Biochemist: The target is a glycosyltransferase from Lactobacillaceae, possibly just one domain of it.

Target sequence: MMLINKNLGEKMKISYSVVLYNNSLTLIERLVNNIIETTPKEWEYSIYLINNSVNNENINLYLQKLVSKNKNIFAIFPVENKGFGAGHNLAIKRIKSEYHVIVNPDVKIPDGNQVKKMVSFMTNNEILLLAPLIKFPNGNTQKLVKREPTIFDMAIRFIGGPLFKKRKEWFVFLPDGYSKIHKANNLPGSFLVFNSATLKKIHGFDERYFLYMEDSDISKSVSQIGNTVFYPEAFVYHEWQRQNKKSLKGMFQMISSTLKYFNKWGWKFY

Starting design, an 82-residue minibinder: MTEEEEIRLHEENIDYLLDMIPANTPEGQARAERIKELALNGDFESIKEIFLYLIEYMKENYPKQYKEFMEVLEKELELERR

Predicted starting complex, target first:
Amino acid sequence: MMLINKNLGEKMKISYSVVLYNNSLTLIERLVNNIIETTPKEWEYSIYLINNSVNNENINLYLQKLVSKNKNIFAIFPVENKGFGAGHNLAIKRIKSEYHVIVNPDVKIPDGNQVKKMVSFMTNNEILLLAPLIKFPNGNTQKLVKREPTIFDMAIRFIGGPLFKKRKEWFVFLPDGYSKIHKANNLPGSFLVFNSATLKKIHGFDERYFLYMEDSDISKSVSQIGNTVFYPEAFVYHEWQRQNKKSLKGMFQMISSTLKYFNKWGWKFY
Amino acid sequence: MTEEEEIRLHEENIDYLLDMIPANTPEGQARAERIKELALNGDFESIKEIFLYLIEYMKENYPKQYKEFMEVLEKELELERR
Repeated sequence: MMLINKNLGEKMKISYSVVLYNNSLTLIERLVNNIIETTPKEWEYSIYLINNSVNNENINLYLQKLVSKNKNIFAIFPVENKGFGAGHNLAIKRIKSEYHVIVNPDVKIPDGNQVKKMVSFMTNNEILLLAPLIKFPNGNTQKLVKREPTIFDMAIRFIGGPLFKKRKEWFVFLPDGYSKIHKANNLPGSFLVFNSATLKKIHGFDERYFLYMEDSDISKSVSQIGNTVFYPEAFVYHEWQRQNKKSLKGMFQMISSTLKYFNKWGWKFY
Repeated sequence: MTEEEEIRLHEENIDYLLDMIPANTPEGQARAERIKELALNGDFESIKEIFLYLIEYMKENYPKQYKEFMEVLEKELELERR
């Protein structure tokens, strides 16, 4: 068994999937080039681009062009947008890599050392899921690593305001949980590195989540099998996402998705 | 996302929520109906009503956890006072 692992000196295989929704062609081009430039040249790579904007002919045509010019790029055109998790699953069922990266379209990997460090750490420590430090373009840390969801923590975020500041900070591992490596089973979905065999074993994302909680769910699923880690010794930039306007529909979506999570994993109140 | 898709998804989310927290009494069923009306009309009072409904559901179906939750809530509110 251990001798099989020594043959991993063969060419590393890594795959990436990106779910697109009405993104500019410039953004898509920038991400694809960034992935290629920052993936170690000695590795085999594949990039899966999933267009969840099913009626967007400009994106469809552009993706077909990319595929025709690079044998390592694959495009998937769902007939229906079933959410980010379902989009990634279309790629996940096709991957043949050792590691798979879930990446949002507006991520920037700063140099060729980040993915290499993350994969090396996962290999050397038998990590099944890893998230790096996520930075805003201005360099500030996005505080998105979370503890286990609870009814109390859900409620205080909706009640809002300045109440429960210490609890809200604790929930996202403040003040010091972004400076050191630690286990975490609720990792942000903007950039995730999976052991591919594990990802296929769990069948990717649970597609019951259209929006919200799909990343929390898959993080929890992997954590039942092995180690899931926050790794701040690597980082990526995630461009400023448009702040979701606080809307009643969005709040119901979040509550519904959180209840799906509680029904699956058990109700936790505090 | 299109407006039509957002509306349909919103209705599905409301129905799912109310199905997952079933009410067994006429009073609970009336509250569930009120939540649905408020939510479909875009009234943010529906959010407050959902959390009250969840608290009642917790009291009836998870009484030990309900007591623990209320003790924690009281403790957290005392800390927030000063």

Where does it sit?

Structural biologist: On a largely hydrophobic patch of helices and loops, including the target's Phe152, Phe164, Phe252 and Phe269. All structures and binding effects here are computed estimates, untested by experiment.

Biochemist: If L17Q goes into the binder's first helix, is the complex more or less stable?

Structural biologist: Far less stable, by prediction. Leu17 rests against the target's Phe252, Ile255 and Leu259, whereas the variant has no reliable placement. A polar amide probably suits that greasy surface poorly.

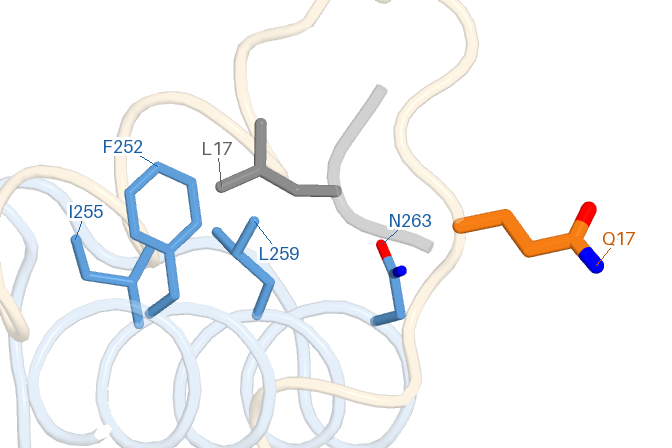
L17Q laid onto the earlier pose near Phe252, Ile255 and Leu259, with the old side chain gray, the new one orange and target residues blue. The close-ups each come from a single predicted structure, whose polar contacts are dashed; the text counts only contacts that most of the models share.

Biochemist: Is H10Y, in the same helix, an improvement or a regression?

Structural biologist: A predicted improvement, so it enters the parent sequence, the best design so far. Like histidine, tyrosine meets the target's Leu248, Lys249 and Phe252, but its larger ring may cover them better. Elsewhere, the binder's Phe51 gains contact with the target's Ile159.

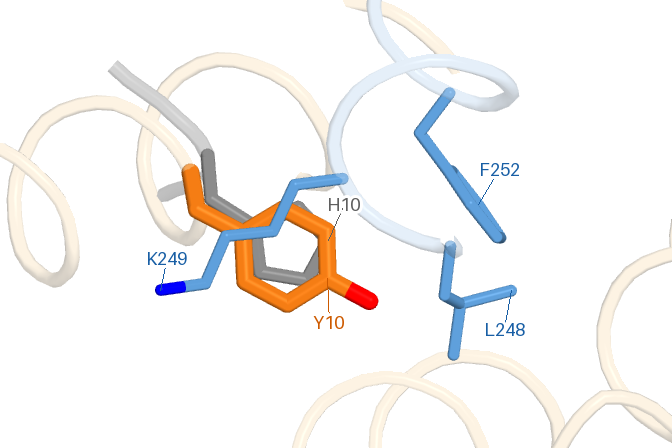
H10Y beside the target's Leu248, Lys249 and Phe252.

Biochemist: Does E76V, in helix 4, improve on that parent sequence?

Structural biologist: No, it is modelled as a large step backward. Glutamate reaches the target's Phe152, Phe164 and Arg167; valine keeps only Phe164, and the binder's Glu80 loses a hydrogen bond. Length, and perhaps charge near the arginine, seem to matter.

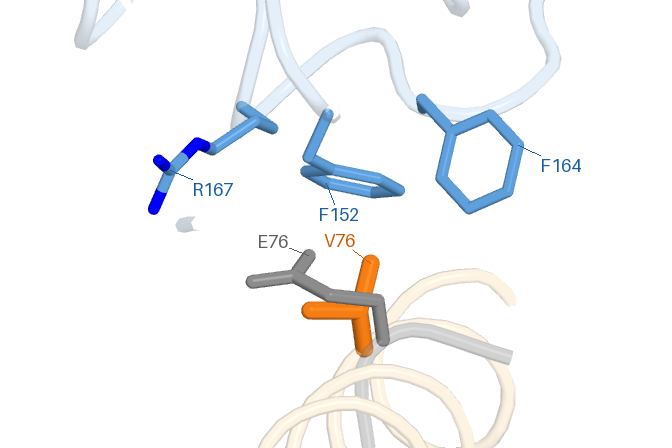
E76V with the target's Phe152, Phe164 and Arg167.

Biochemist: Would L73F, a turn away, make the complex more or less stable?

Structural biologist: About equally stable in the prediction, so leucine stays. Both residues lie against the target's Phe152 and Phe164, and the ring finds no new partner.

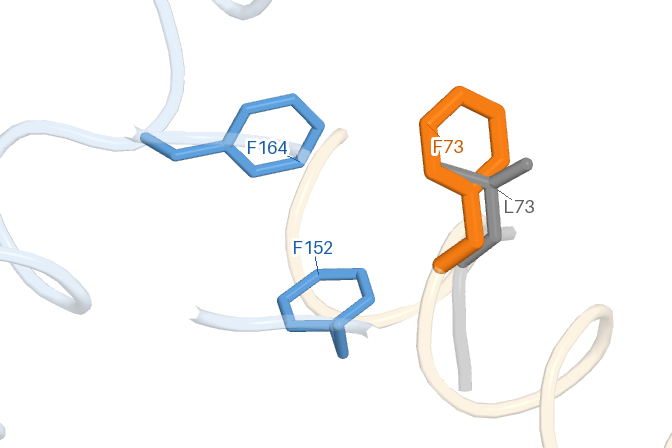
L73F next to the target's Phe152 and Phe164.

Biochemist: Is E6I, in helix 1, a gain or a regression?

Structural biologist: A large predicted regression. Glu6 only grazes the target's Lys249, yet the variant cannot be docked with confidence. Losing a favorable charge could contribute, but so slight a contact explains little.

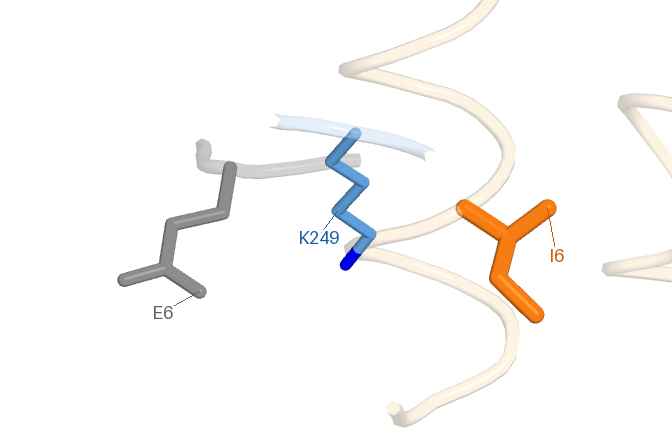
E6I superimposed on the earlier pose near the target's Lys249.

Biochemist: Is I47M, in helix 3, an improvement?

Structural biologist: No, it is expected to bind far worse. Ile47 nestles against the target's Leu248, Met251 and Phe252, and methionine leaves the pose uncertain. Both are hydrophobic, so the compact, branched shape may be what counts.

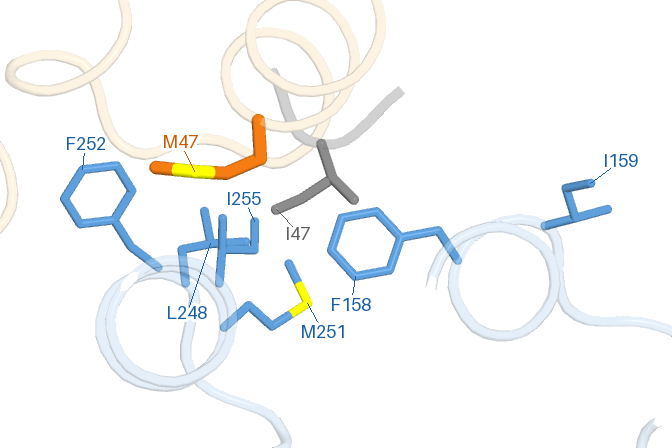
I47M among target residues including Leu248, Met251 and Phe252.

Biochemist: With F51Y in that helix, does stability rise or fall?

Structural biologist: It falls sharply in the model. Phe51 contacts the target's Met154, Ala155, Phe158, Ile159 and Ile255. Tyrosine keeps all but Ile159, and helix 4 loses contacts too. This nonpolar pocket may have little room for a hydroxyl.

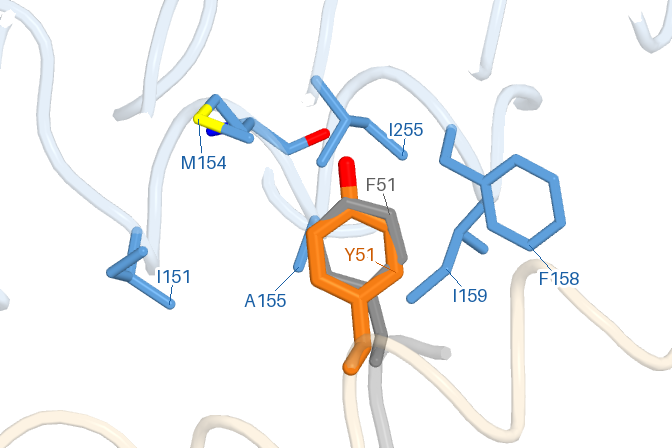
F51Y amid the target's Met154, Ala155, Phe158, Ile159 and Ile255.

Biochemist: And F44Y, also in helix 3: improvement or regression?

Structural biologist: A computed improvement, and it joins H10Y in the parent sequence. The ring still lies against the target's Ser247, Leu248 and Met251, while tyrosine adds hydrogen bonds to the backbone of Lys246 and Leu248. This hydroxyl has polar partners, which probably explains the gain.

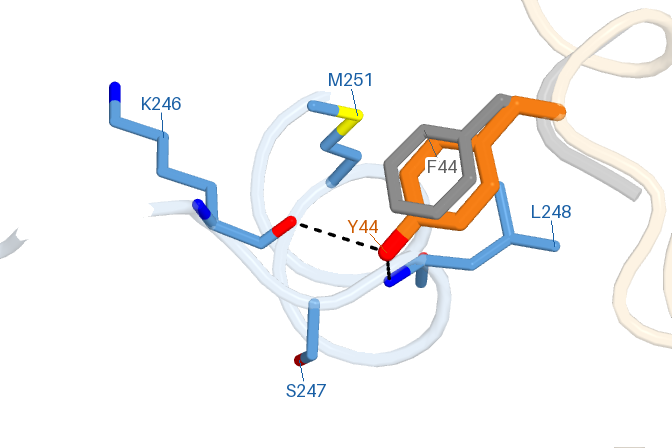
F44Y alongside the target's Lys246, Ser247, Leu248 and Met251.

Biochemist: Does E80I, in helix 4, improve on the new parent sequence?

Structural biologist: No, predicted binding is far poorer. Isoleucine preserves glutamate's packing with the target's Leu163 and Phe164, but cannot hydrogen-bond to the backbone of Phe164 and Lys165. Those bonds likely anchor this end of the helix.

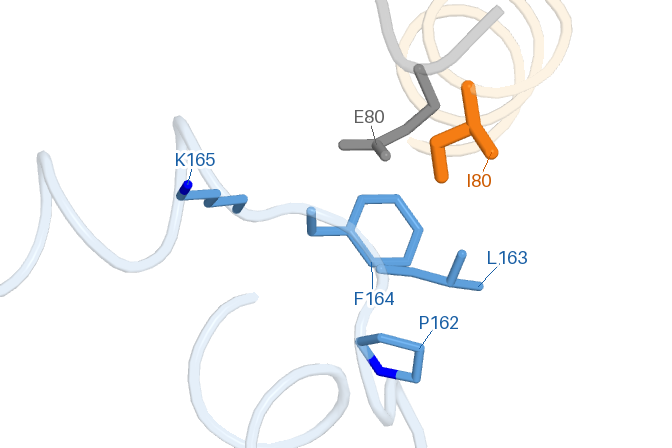
E80I by the target's Pro162, Leu163, Phe164 and Lys165.

Biochemist: If F51W goes in, is the complex more or less stable?

Structural biologist: Much less stable, as modelled. Like tyrosine, tryptophan loses the target's Ile159 while keeping the other partners. The binder's amino terminus gains contacts, but its Asn13 loses a hydrogen bond. Both larger rings suggest a pocket sized for phenylalanine.

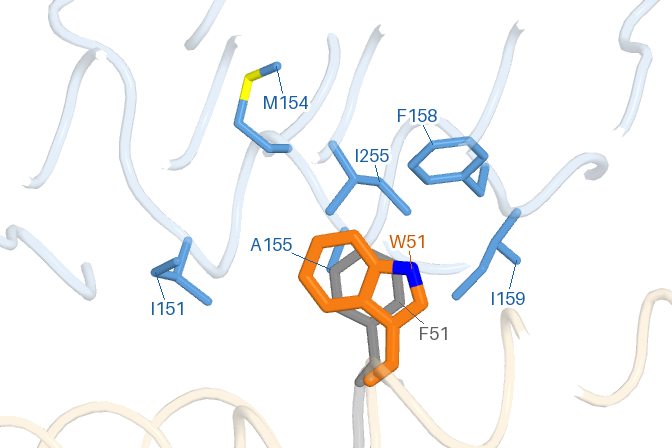
F51W with the target's Met154, Ala155, Phe158, Ile159 and Ile255.

Biochemist: Is the neighboring substitution I50F an improvement or a regression?

Structural biologist: Neither; it is predicted to perform on par, and isoleucine stays. Ile50 just brushes the target's Ile255, while phenylalanine packs against both Ile255 and Phe252. The binder's Ile35 loses Phe252, though, perhaps offsetting that.

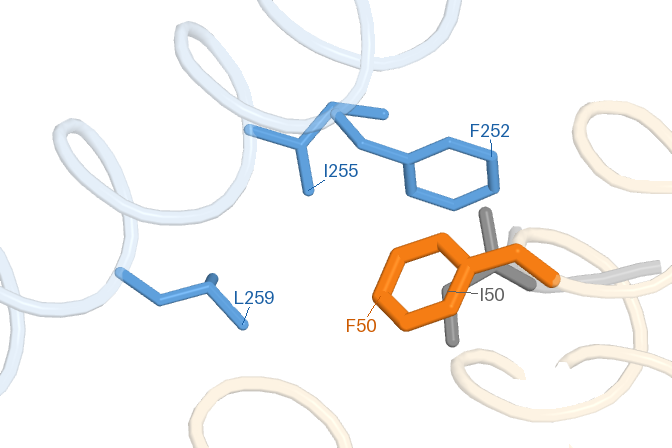
I50F near the target's Phe252, Ile255 and Leu259.

Biochemist: Does Y57Q, farther along helix 3, improve binding?

Structural biologist: No, the prediction is a large setback. Tyr57 leans on the target's Trp267, whereas glutamine makes no lasting contact, and the binder's Leu54 also loses Trp267. The tryptophan seems to favor a broad ring beside it.

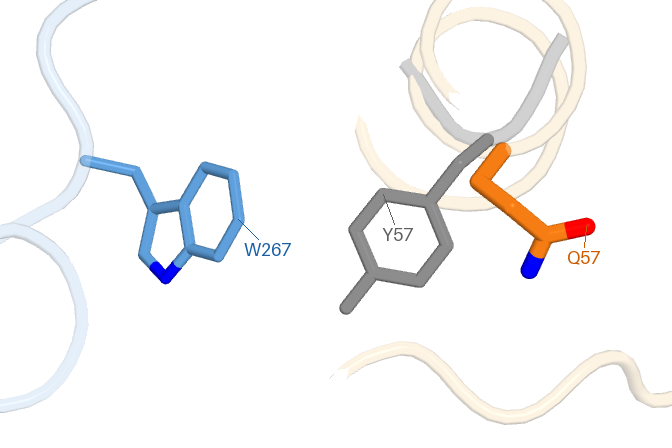
Y57Q next to the target's Trp267.

Biochemist: Would S46T, in the same helix, leave the complex more or less stable?

Structural biologist: Far less stable, by the computed estimate. Ser46 sits against the target's Phe252, and threonine yields no dependable pose. Its extra methyl may crowd the site, or its branching may strain the helix.

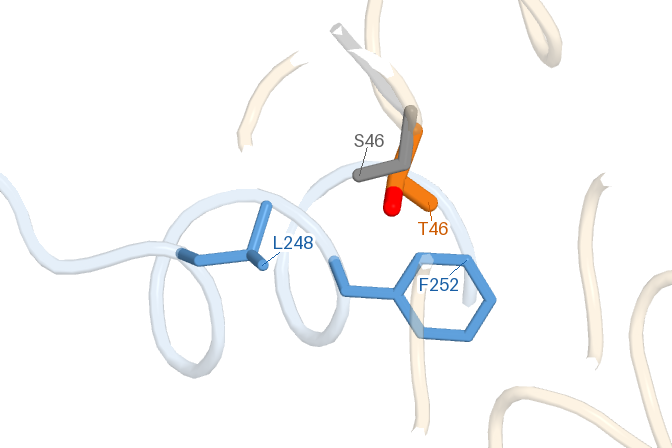
S46T beside the target's Leu248 and Phe252.

Biochemist: Is G42L, in the loop before helix 3, a gain or a regression?

Structural biologist: A large regression is predicted. Gly42 hardly meets the target's Leu248, and with leucine the binder's placement becomes doubtful. The turn may need glycine's backbone freedom, though the contacts cannot settle that.

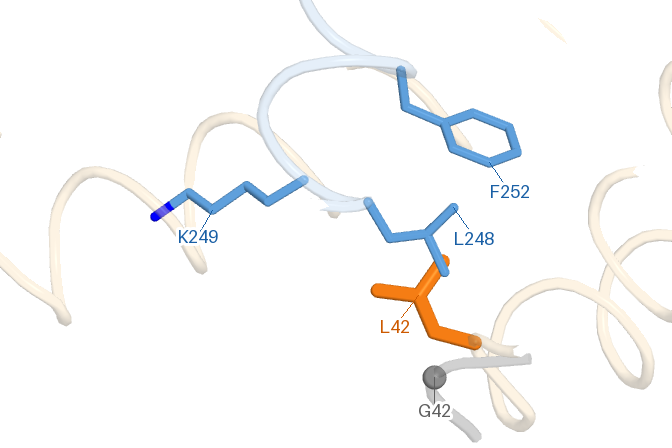
G42L overlaid on the earlier pose near the target's Leu248, Lys249 and Phe252.

Biochemist: Is F69Y, in helix 4, an improvement?

Structural biologist: No, it is a big step backward in the model. Either ring contacts the target's Phe152 and Phe269, so the contacts offer little explanation. Burying a hydroxyl without a partner is one possible cost.

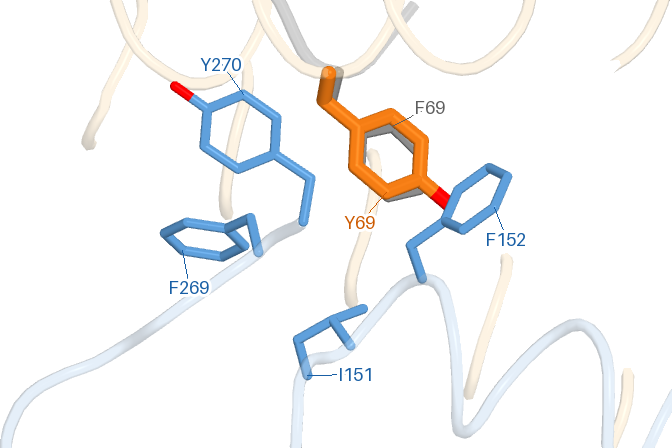
F69Y among the target's Ile151, Phe152, Phe269 and Tyr270.

Biochemist: With I50L, is the complex more or less stable?

Structural biologist: Much less stable, in prediction. Leucine reaches the target's Phe252 and Ile255, as the tolerated phenylalanine does, so those contacts cannot explain it. The binder's Leu17 loses Phe252 and its Leu54 loses Trp267, suggesting disturbed packing nearby.

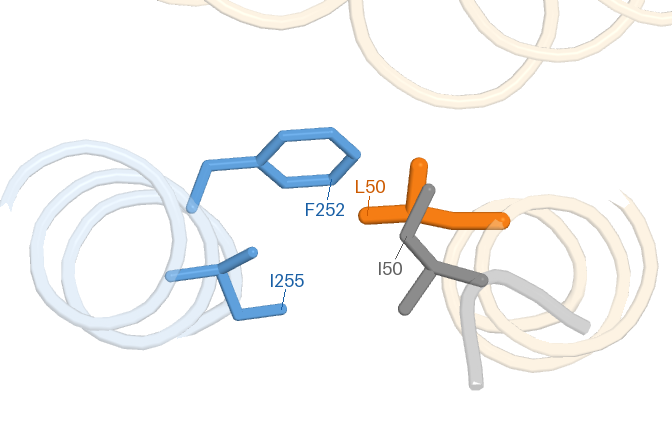
I50L against the target's Phe252 and Ile255.

Biochemist: Is Y62N, in the loop after helix 3, an improvement or a regression?

Structural biologist: A predicted regression, though a milder one. Tyr62 rests on the target's Phe269, and the shorter asparagine holds no steady contact. The binder's Met58, Gln65 and Phe69 also cover Phe269, which may soften the loss.

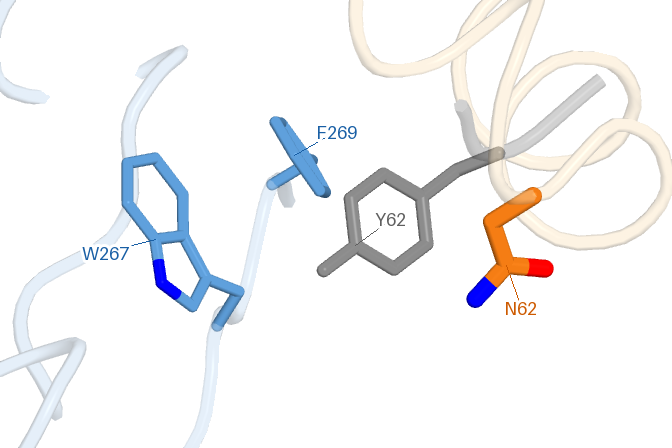
Y62N near the target's Trp267 and Phe269.

Biochemist: Which design comes out best overall?

Structural biologist: The one carrying H10Y and F44Y. It is predicted to bind far better than the start, with a confidently modelled interface.

Final sequence: MTEEEEIRLYEENIDYLLDMIPANTPEGQARAERIKELALNGDYESIKEIFLYLIEYMKENYPKQYKEFMEVLEKELELERR

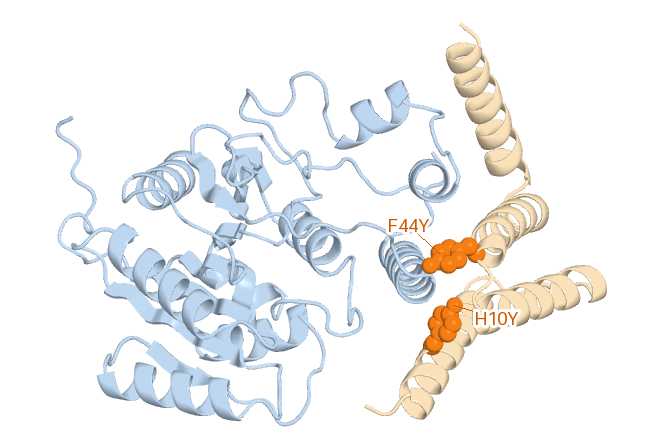
The final complex, with the target pale blue, the binder pale orange and the side chains changed from the start as orange spheres.

Biochemist: So what does this target want from a binder?

Structural biologist: The predictions favor closely fitted hydrophobic side chains: the binder's Tyr10, Leu17 and Ile47 around the target's Phe252, and its Phe51 in the pocket by Phe158. Rings at binder positions 57, 62 and 69 cover the target's Trp267 and Phe269, while position 73 accepts leucine or phenylalanine. Polar groups are favored where they have partners, as with the binder's Tyr44 and Glu80 bonding to the target's backbone.

The models argue against replacing the binder's Glu6, Glu76 or Glu80 with branched hydrophobes, enlarging Gly42, Ser46 or Phe51, adding a hydroxyl at 69, or putting amides at 17, 57 or 62. Even methionine at 47 and leucine at 50 fare badly, so shape appears to matter as well as hydrophobicity.